Reading a nanobody interface on a bacterial mRNA interferase, one swap at a time

One glutamate stands out on this target site. It sits in a loop, carries a negative charge, and has several lysines and arginines for neighbors, so a binder meets both kinds of charge within a small area. The target is an mRNA interferase from bacteria, a member of a family of toxins that cut messenger RNA. The binder is a nanobody, a single antibody domain that reaches its target mainly through three loops, CDR1, CDR2 and CDR3. Every structure and every ranking here is computed, and none has been measured in an experiment.

Target sequence: MINFPLRSEIWIVNWNPSRGSEQAGKRPALIIQNNIGNEKAATTIVAAISTPVKNYPMNVILEPPEGGLHERSMVKTSQILTISKERLEKRLGIISSEKMAEVNAAIKLSLDLT
Starting nanobody: QVQLQESGGGLVQAGGSLRLSCAASEHIPDILLVGWFRQAPGKEREFVAAIHRFDGDTYYADSVKGRFTISRDNAKRTQYLQMSSLKPEDTAVYYCAATTDDSRYKRTEGVSYWGQGTQVTVSS

Backbone model:
Amino acid sequence: MINFPLRSEIWIVNWNPSRGSEQAGKRPALIIQNNIGNEKAATTIVAAISTPVKNYPMNVILEPPEGGLHERSMVKTSQILTISKERLEKRLGIISSEKMAEVNAAIKLSLDLT
Amino acid sequence: QVQLQESGGGLVQAGGSLRLSCAASEHIPDILLVGWFRQAPGKEREFVAAIHRFDGDTYYADSVKGRFTISRDNAKRTQYLQMSSLKPEDTAVYYCAATTDDSRYKRTEGVSYWGQGTQVTVSS
Repeated sequence: MINFPLRSEIWIVNWNPSRGSEQAGKRPALIIQNNIGNEKAATTIVAAISTPVKNYPMNVILEPPEGGLHERSMVKTSQILTISKERLEKRLGIISSEKMAEVNAAIKLSLDLT
Repeated sequence: QVQLQESGGGLVQAGGSLRLSCAASEHIPDILLVGWFRQAPGKEREFVAAIHRFDGDTYYADSVKGRFTISRDNAKRTQYLQMSSLKPEDTAVYYCAATTDDSRYKRTEGVSYWGQGTQVTVSS
């Protein structure tokens, strides 16, 4: 039985209470930390997910039912956050390898990596 | 300005069914839950049902659980309340509601956007 999040999974994250953060409420996020870190650390690394407002190259659109999402959503690779695993509430699902490849490319763009 | 517009209210005999609809005039990025409250004459507005925008989880007041079903068509930005086995006690103005804070979604003070209300009358 796996007791830690896996890279490519979408989870509902409890951002409450937030402090100095623009995130509030229980909102989806994509696990982007490698699975060694996901298993061993008390924290994980996520990219925030929201509904689409503007479509920048560093954003990846997810269409329902991708990742267990019920609404058309956007992975914001410009909003990468380290969070306590205790903030993870509910696993919604996992995105396809093809979609995760788009996310990987978007992360490289957001962080100016080759 | 965001406007929530209800439709589908009316008069129905006890035991009957109605479906309420609520559409948003525009996309609201920060909304987490959408749902319904109701207010009977002389009473405070009370929570009825809600659905979480991203995970699809549904929440119901005890008084309607098993009889009412909330659903959402995300492409149309429209939520529905299917009301079945209606009782005279269900008579109220039903208000569409949208919240940005899932810690207070059952309270009127936690609602960010209200509709105008639609009357549901259940005759005995």

Residue numbers simply count along each chain as shown. The glutamate is the target's E71, next to H70 and L69 in a loop. The positive charges are the target's K26, R27 and K90, all on strands, and a flatter, less charged patch is formed by P28, S50 and T51. In the starting model, the binder's CDR2 does much of the work: R53 forms a salt bridge with the target's E71, F54 covers P28, S50 and T51, and D57 pairs with K90. From CDR1, the binder's L32 rests on the target's G25 and R27. From CDR3, D102 hydrogen-bonds to the target's N16 and to the backbone of K26. Each mutant below is compared with the best design so far, and it replaces that design only if it ranks higher.

1. The first mutant makes the swap F54->W in CDR2. It outperforms the starting design in silico and becomes the best design so far. The old phenylalanine packs against the target's P28, S50 and T51; the tryptophan keeps all three and adds L69. A larger aromatic surface probably suits this patch. The change has costs, since three hydrogen bonds made by the binder's H27, P29 and D55 disappear, but D55 gains a salt bridge with the target's K26.

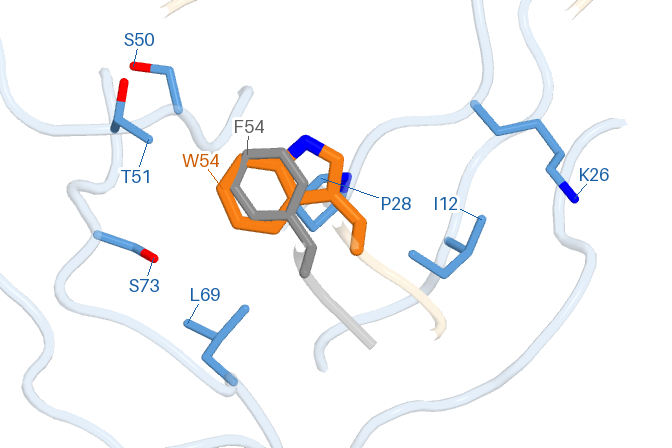
Close-up of F54->W, with the old side chain in gray, the new one in orange and the target's residues, including P28, S50, T51 and L69, in blue. In every panel, a dashed line is a polar contact in that particular model; the text goes by what most predictions agree on, which may be fewer bonds.

2. The next mutant carries H52->Q, also in CDR2. It underperforms in silico, so H52 stays. The histidine packs against the target's K26, whereas glutamine hydrogen-bonds to that residue's backbone. Two salt bridges also vanish nearby, from the binder's D55 to the target's K26 and from the binder's R72 to E71. Losing those charge pairs may outweigh the new hydrogen bond.

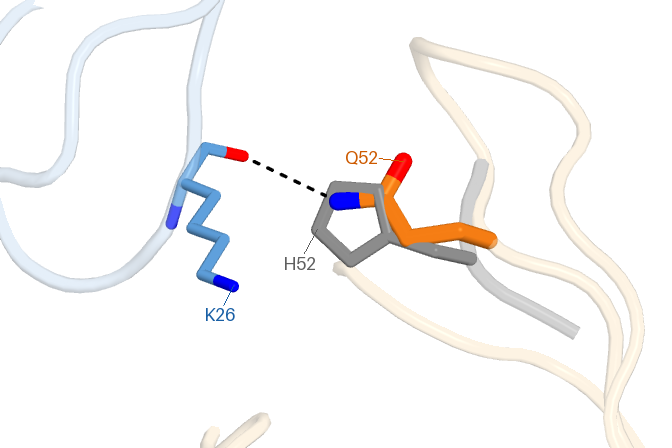
Close-up of H52->Q beside the target's K26.

3. Two swaps come together here, R53->K in CDR2 and Y59->F just beyond it. The pair is a predicted loss and is not kept. Lysine still forms the salt bridge with the target's E71, while residue 59, which only grazes K26 as tyrosine, has no lasting contact as phenylalanine. Elsewhere, the binder's D55 and R72 lose their salt bridges and N74 loses a hydrogen bond to the backbone of the target's H70, though D30 gains a salt bridge with R27. Those losses may explain the ranking, but the test cannot say which swap is responsible.

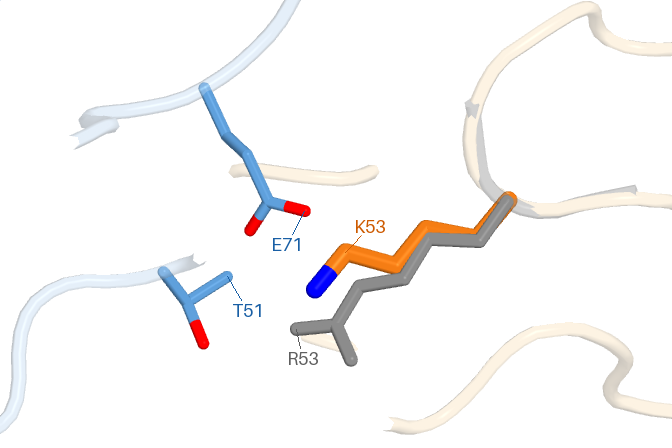
Close-up of R53->K beside the target's T51 and E71.

4. This mutant returns to position 52 with H52->D. By the model it is far less likely to bind, and the best design so far is unchanged. An acid facing the target's K26 sounds attractive on charge alone. The model, however, does not settle on a trustworthy placement for this mutant, so there are no contacts from which to explain the large drop.

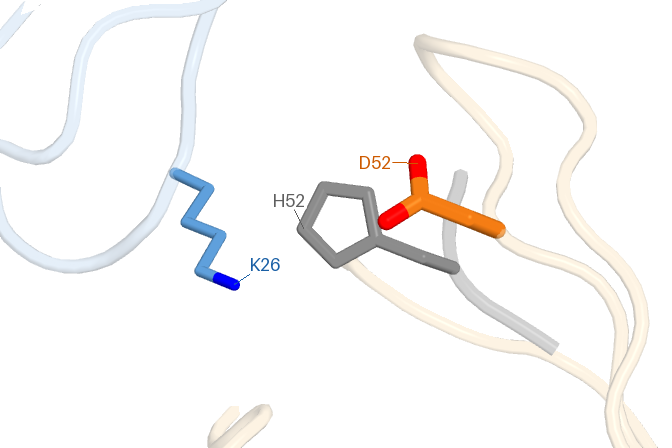
Close-up of H52->D beside the target's K26.

5. Attention moves to CDR1 with L32->Y. The swap is predicted to weaken binding by a wide margin and is dropped. Leucine packs against the target's G25 and R27. With tyrosine the predicted arrangement is again too uncertain to read, so the contacts offer no explanation. Tyrosine is bulkier and more polar than leucine, and either difference could matter.

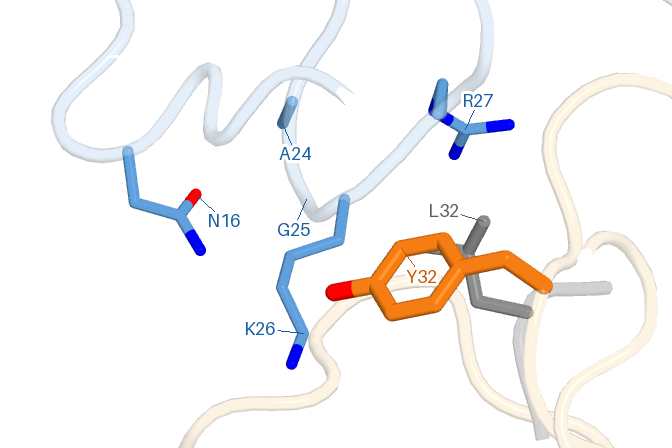
Close-up of L32->Y among the target's N16, A24, G25, K26 and R27.

6. In CDR2, D55->E lengthens an acidic side chain without changing its charge. The mutant ranks below the best design so far, which stands. Glutamate keeps everything aspartate had: packing on the target's I12, the salt bridge with K26 and a backbone hydrogen bond to K90. What is new is that its negative charge now lies close to the target's E89, and repulsion between the two acids is a plausible cost.

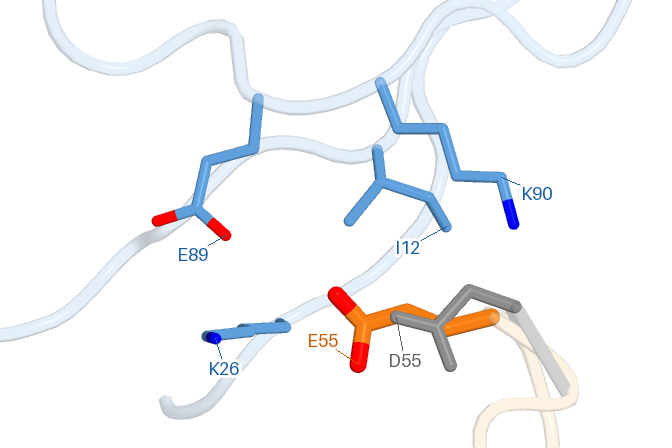
Close-up of D55->E beside the target's I12, K26, E89 and K90.

7. The same lengthening is tried in CDR3 with D102->E. Again the model predicts a loss, and D102 remains. The longer acid holds on to its hydrogen bonds with the target's N16 and the backbone of K26, still packs on G25, and even adds packing on K26. The one visible cost is that the binder's L32 no longer packs on G25. That is a thin explanation, and the contacts do not supply a better one.

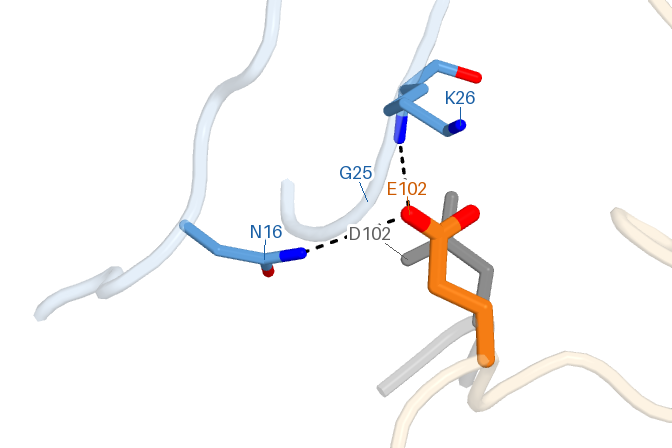
Close-up of D102->E beside the target's N16, G25 and K26.

8. L32->A trims the CDR1 leucine to a very small side chain. The result is a large predicted loss, and the swap is rejected. Alanine makes no lasting contact where leucine packed on the target's G25 and R27, and the binder's D102 loses its hydrogen bond to N16. The simplest inference is that alanine is too small to fill the space.

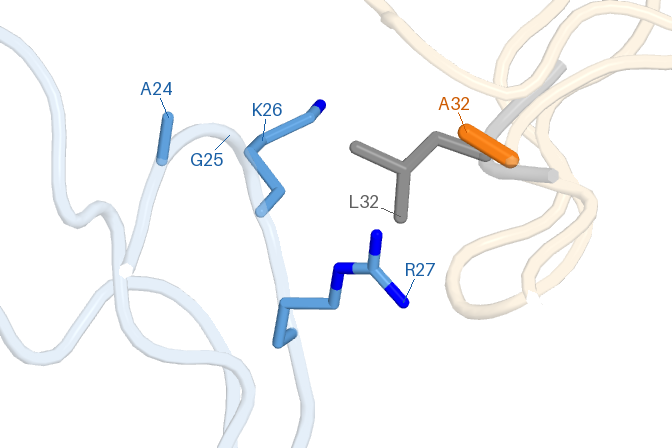
Close-up of L32->A beside the target's A24, G25, K26 and R27.

9. At position 53, R53->Q removes a positive charge. This mutant is less likely to bind, by the model, and arginine is retained. The salt bridge with the target's E71 becomes an ordinary hydrogen bond, probably a weaker partnership because glutamine is neutral. The binder's L32 also loses its packing on G25, and N74 its hydrogen bond to the backbone of H70.

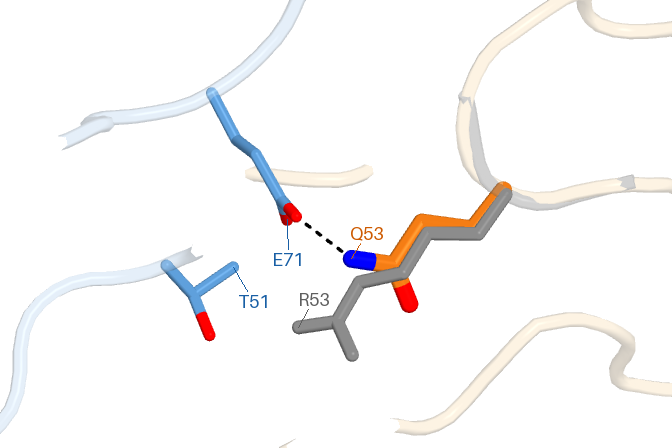
Close-up of R53->Q beside the target's T51 and E71.

10. Another double mutant combines L32->F in CDR1 with R53->K in CDR2. It falls far behind the best design so far in silico and is not carried forward. On contacts alone this is surprising: phenylalanine packs on the target's G25, K26 and R27, one more residue than leucine touches, and lysine keeps the salt bridge with E71. The contacts therefore do not explain the drop, and the two swaps cannot be judged separately.

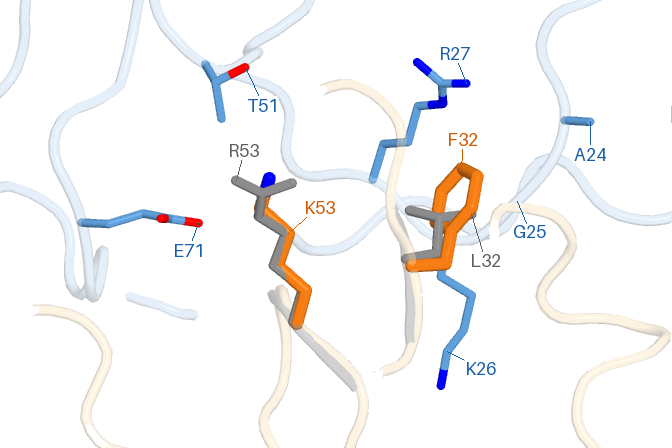
Close-up of L32->F/R53->K, with the target's G25, K26, R27, T51 and E71 among the residues drawn.

11. P29->Y in CDR1 is paired with S103->R in CDR3. The mutant comes out roughly level with the best design so far, so it does not replace it. Both residues begin with only fleeting contacts. Tyrosine then packs on the target's T51 and V53, and arginine on N16. Against that, the binder's H27 loses its hydrogen bond to T51, and D55 its salt bridge with K26. Gains and losses may roughly cancel.

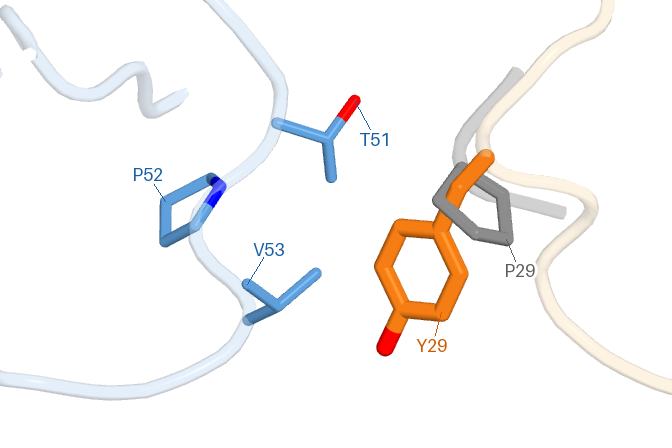
Close-up of P29->Y beside the target's T51, P52 and V53.

12. R53->H puts a ring where the arginine was. It is predicted to weaken binding, and R53 stays in place. Histidine makes a hydrogen bond to the target's E71 instead of a salt bridge, which fits the idea that a full positive charge is favored here. The binder's H27 also lets go of T51, and R72 loses its own salt bridge with E71.

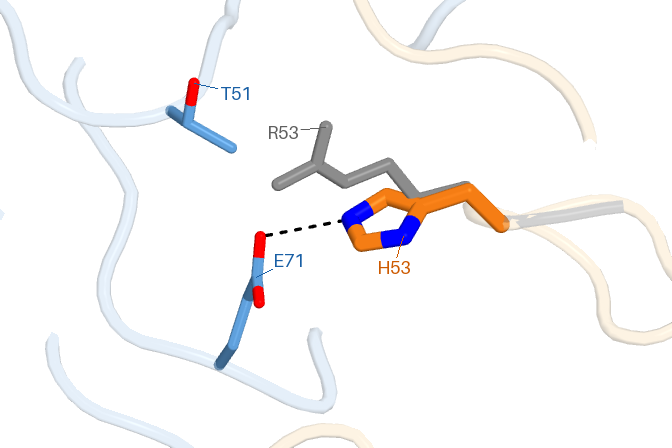
Close-up of R53->H beside the target's T51 and E71.

13. G56->M gives a side chain to a CDR2 position that had none. This is a predicted gain, and the mutant becomes the best design so far, now carrying W54 and M56. Glycine has no lasting contact with the target, while methionine packs on H70. Filling an empty spot with a flexible, nonpolar side chain probably helps, even though the salt bridge between the binder's R72 and the target's E71 is lost.

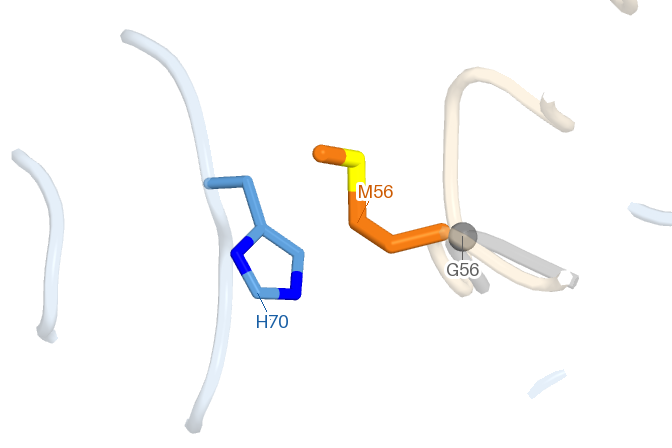
Close-up of G56->M beside the target's H70.

14. On this new background, L32->E places an acid next to the target's R27. The model ranks it far lower, and the swap is discarded. Yet glutamate still packs on the target's G25 and R27 and forms a salt bridge with R27, so the contact picture looks richer than before. One possible reason is that a charged group pays a price in a spot where a nonpolar one packs well.

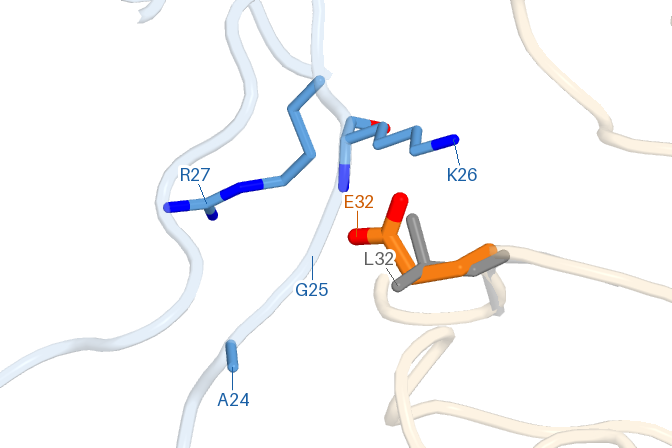
Close-up of L32->E beside the target's A24, G25, K26 and R27.

15. L32->A appears again, this time with M56 present. It still underperforms in silico, though the loss is not as large as before, and L32 stays. The contacts change just as they did earlier: alanine has no lasting hold on the target, and the binder's D102 loses its hydrogen bond to N16. The missing bulk remains the likeliest cause.

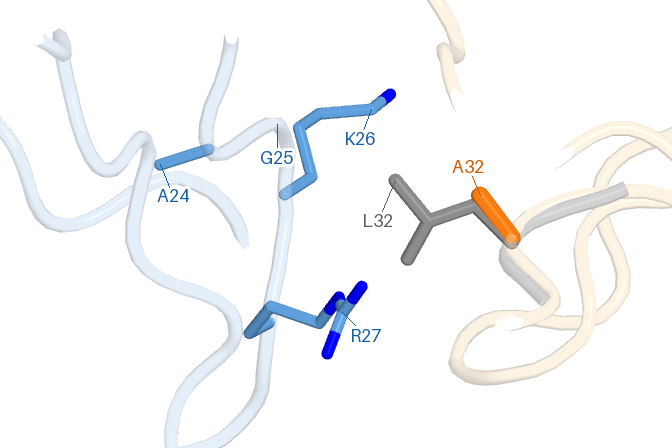
Close-up of L32->A in the M56 background, beside the target's A24, G25, K26 and R27.

16. H27->D in CDR1 joins T100->S in CDR3. Together they outperform the best design so far in silico, and both are carried forward. Aspartate keeps the hydrogen bond and packing with the target's T51, but it brings a negative charge close to E71, which would not be expected to help. Residue 100 merely brushes R27 before and after. Elsewhere, the binder's D30 gains a backbone hydrogen bond to R27 and W54 packs on E71. These may contribute, but neither swap can be credited alone.

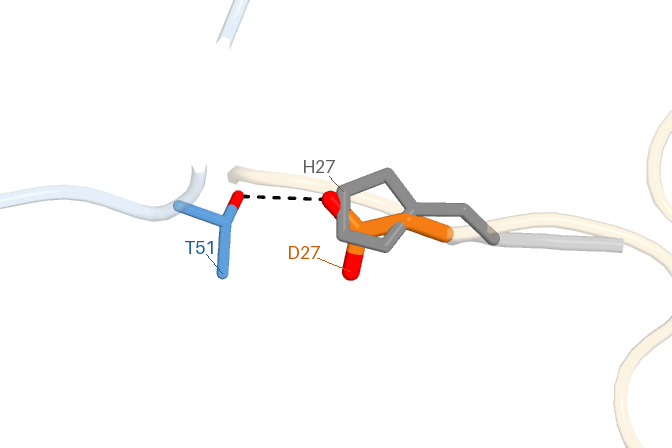
Close-up of H27->D beside the target's T51.

17. D30->N, in CDR1, removes a negative charge near the target's R27. The mutant ranks about even with the best design so far, which is kept. The backbone hydrogen bond from D30 to R27 gives way to a glancing contact. Since so little changes in the ranking, neither that bond nor the charge seems to weigh much here.

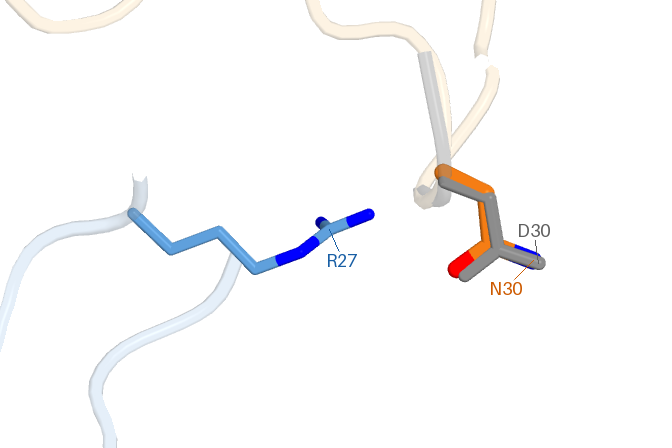
Close-up of D30->N beside the target's R27.

The best design overall is therefore the one carrying F54->W, G56->M, H27->D and T100->S. It is predicted to be a large improvement on the starting nanobody, and the model is confident of its interface.

Final nanobody: QVQLQESGGGLVQAGGSLRLSCAASEDIPDILLVGWFRQAPGKEREFVAAIHRWDMDTYYADSVKGRFTISRDNAKRTQYLQMSSLKPEDTAVYYCAATSDDSRYKRTEGVSYWGQGTQVTVSS

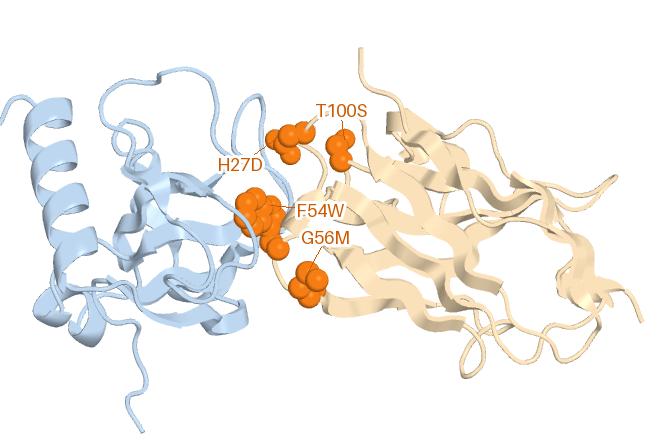
The whole final complex, with the target in pale blue, the binder in pale orange and the side chains that differ from the start as orange spheres.

What does this target want from a binder? The predictions favor a medium-sized, nonpolar side chain at binder position 32, against the target's G25 and R27. Leucine outranks alanine, tyrosine and glutamate there; phenylalanine also ranks lower, but was tested only alongside another swap. Position 53 favors a positive charge facing the target's E71. Arginine beats the neutral glutamine and also histidine, while lysine remains uncertain because it was never tried alone.

Position 54 favors a broad aromatic side chain over P28, S50, T51 and L69, and position 56 gains from a nonpolar side chain that reaches H70. Positions 55 and 102 favor the short acid, aspartate, over the longer glutamate, so the right charge is not enough if the length is wrong. Histidine is preferred at 52, where glutamine ranks lower and aspartate much lower. Aspartate at 27 and serine at 100 are favored as a pair, with no way yet to divide the credit, and position 30 appears tolerant.

The main things to avoid are shrinking or charging position 32, giving up the positive charge at 53, and lengthening the acids at 55 and 102. A further caution is that added contacts are not a guarantee: several mutants here keep or gain contacts and still rank lower.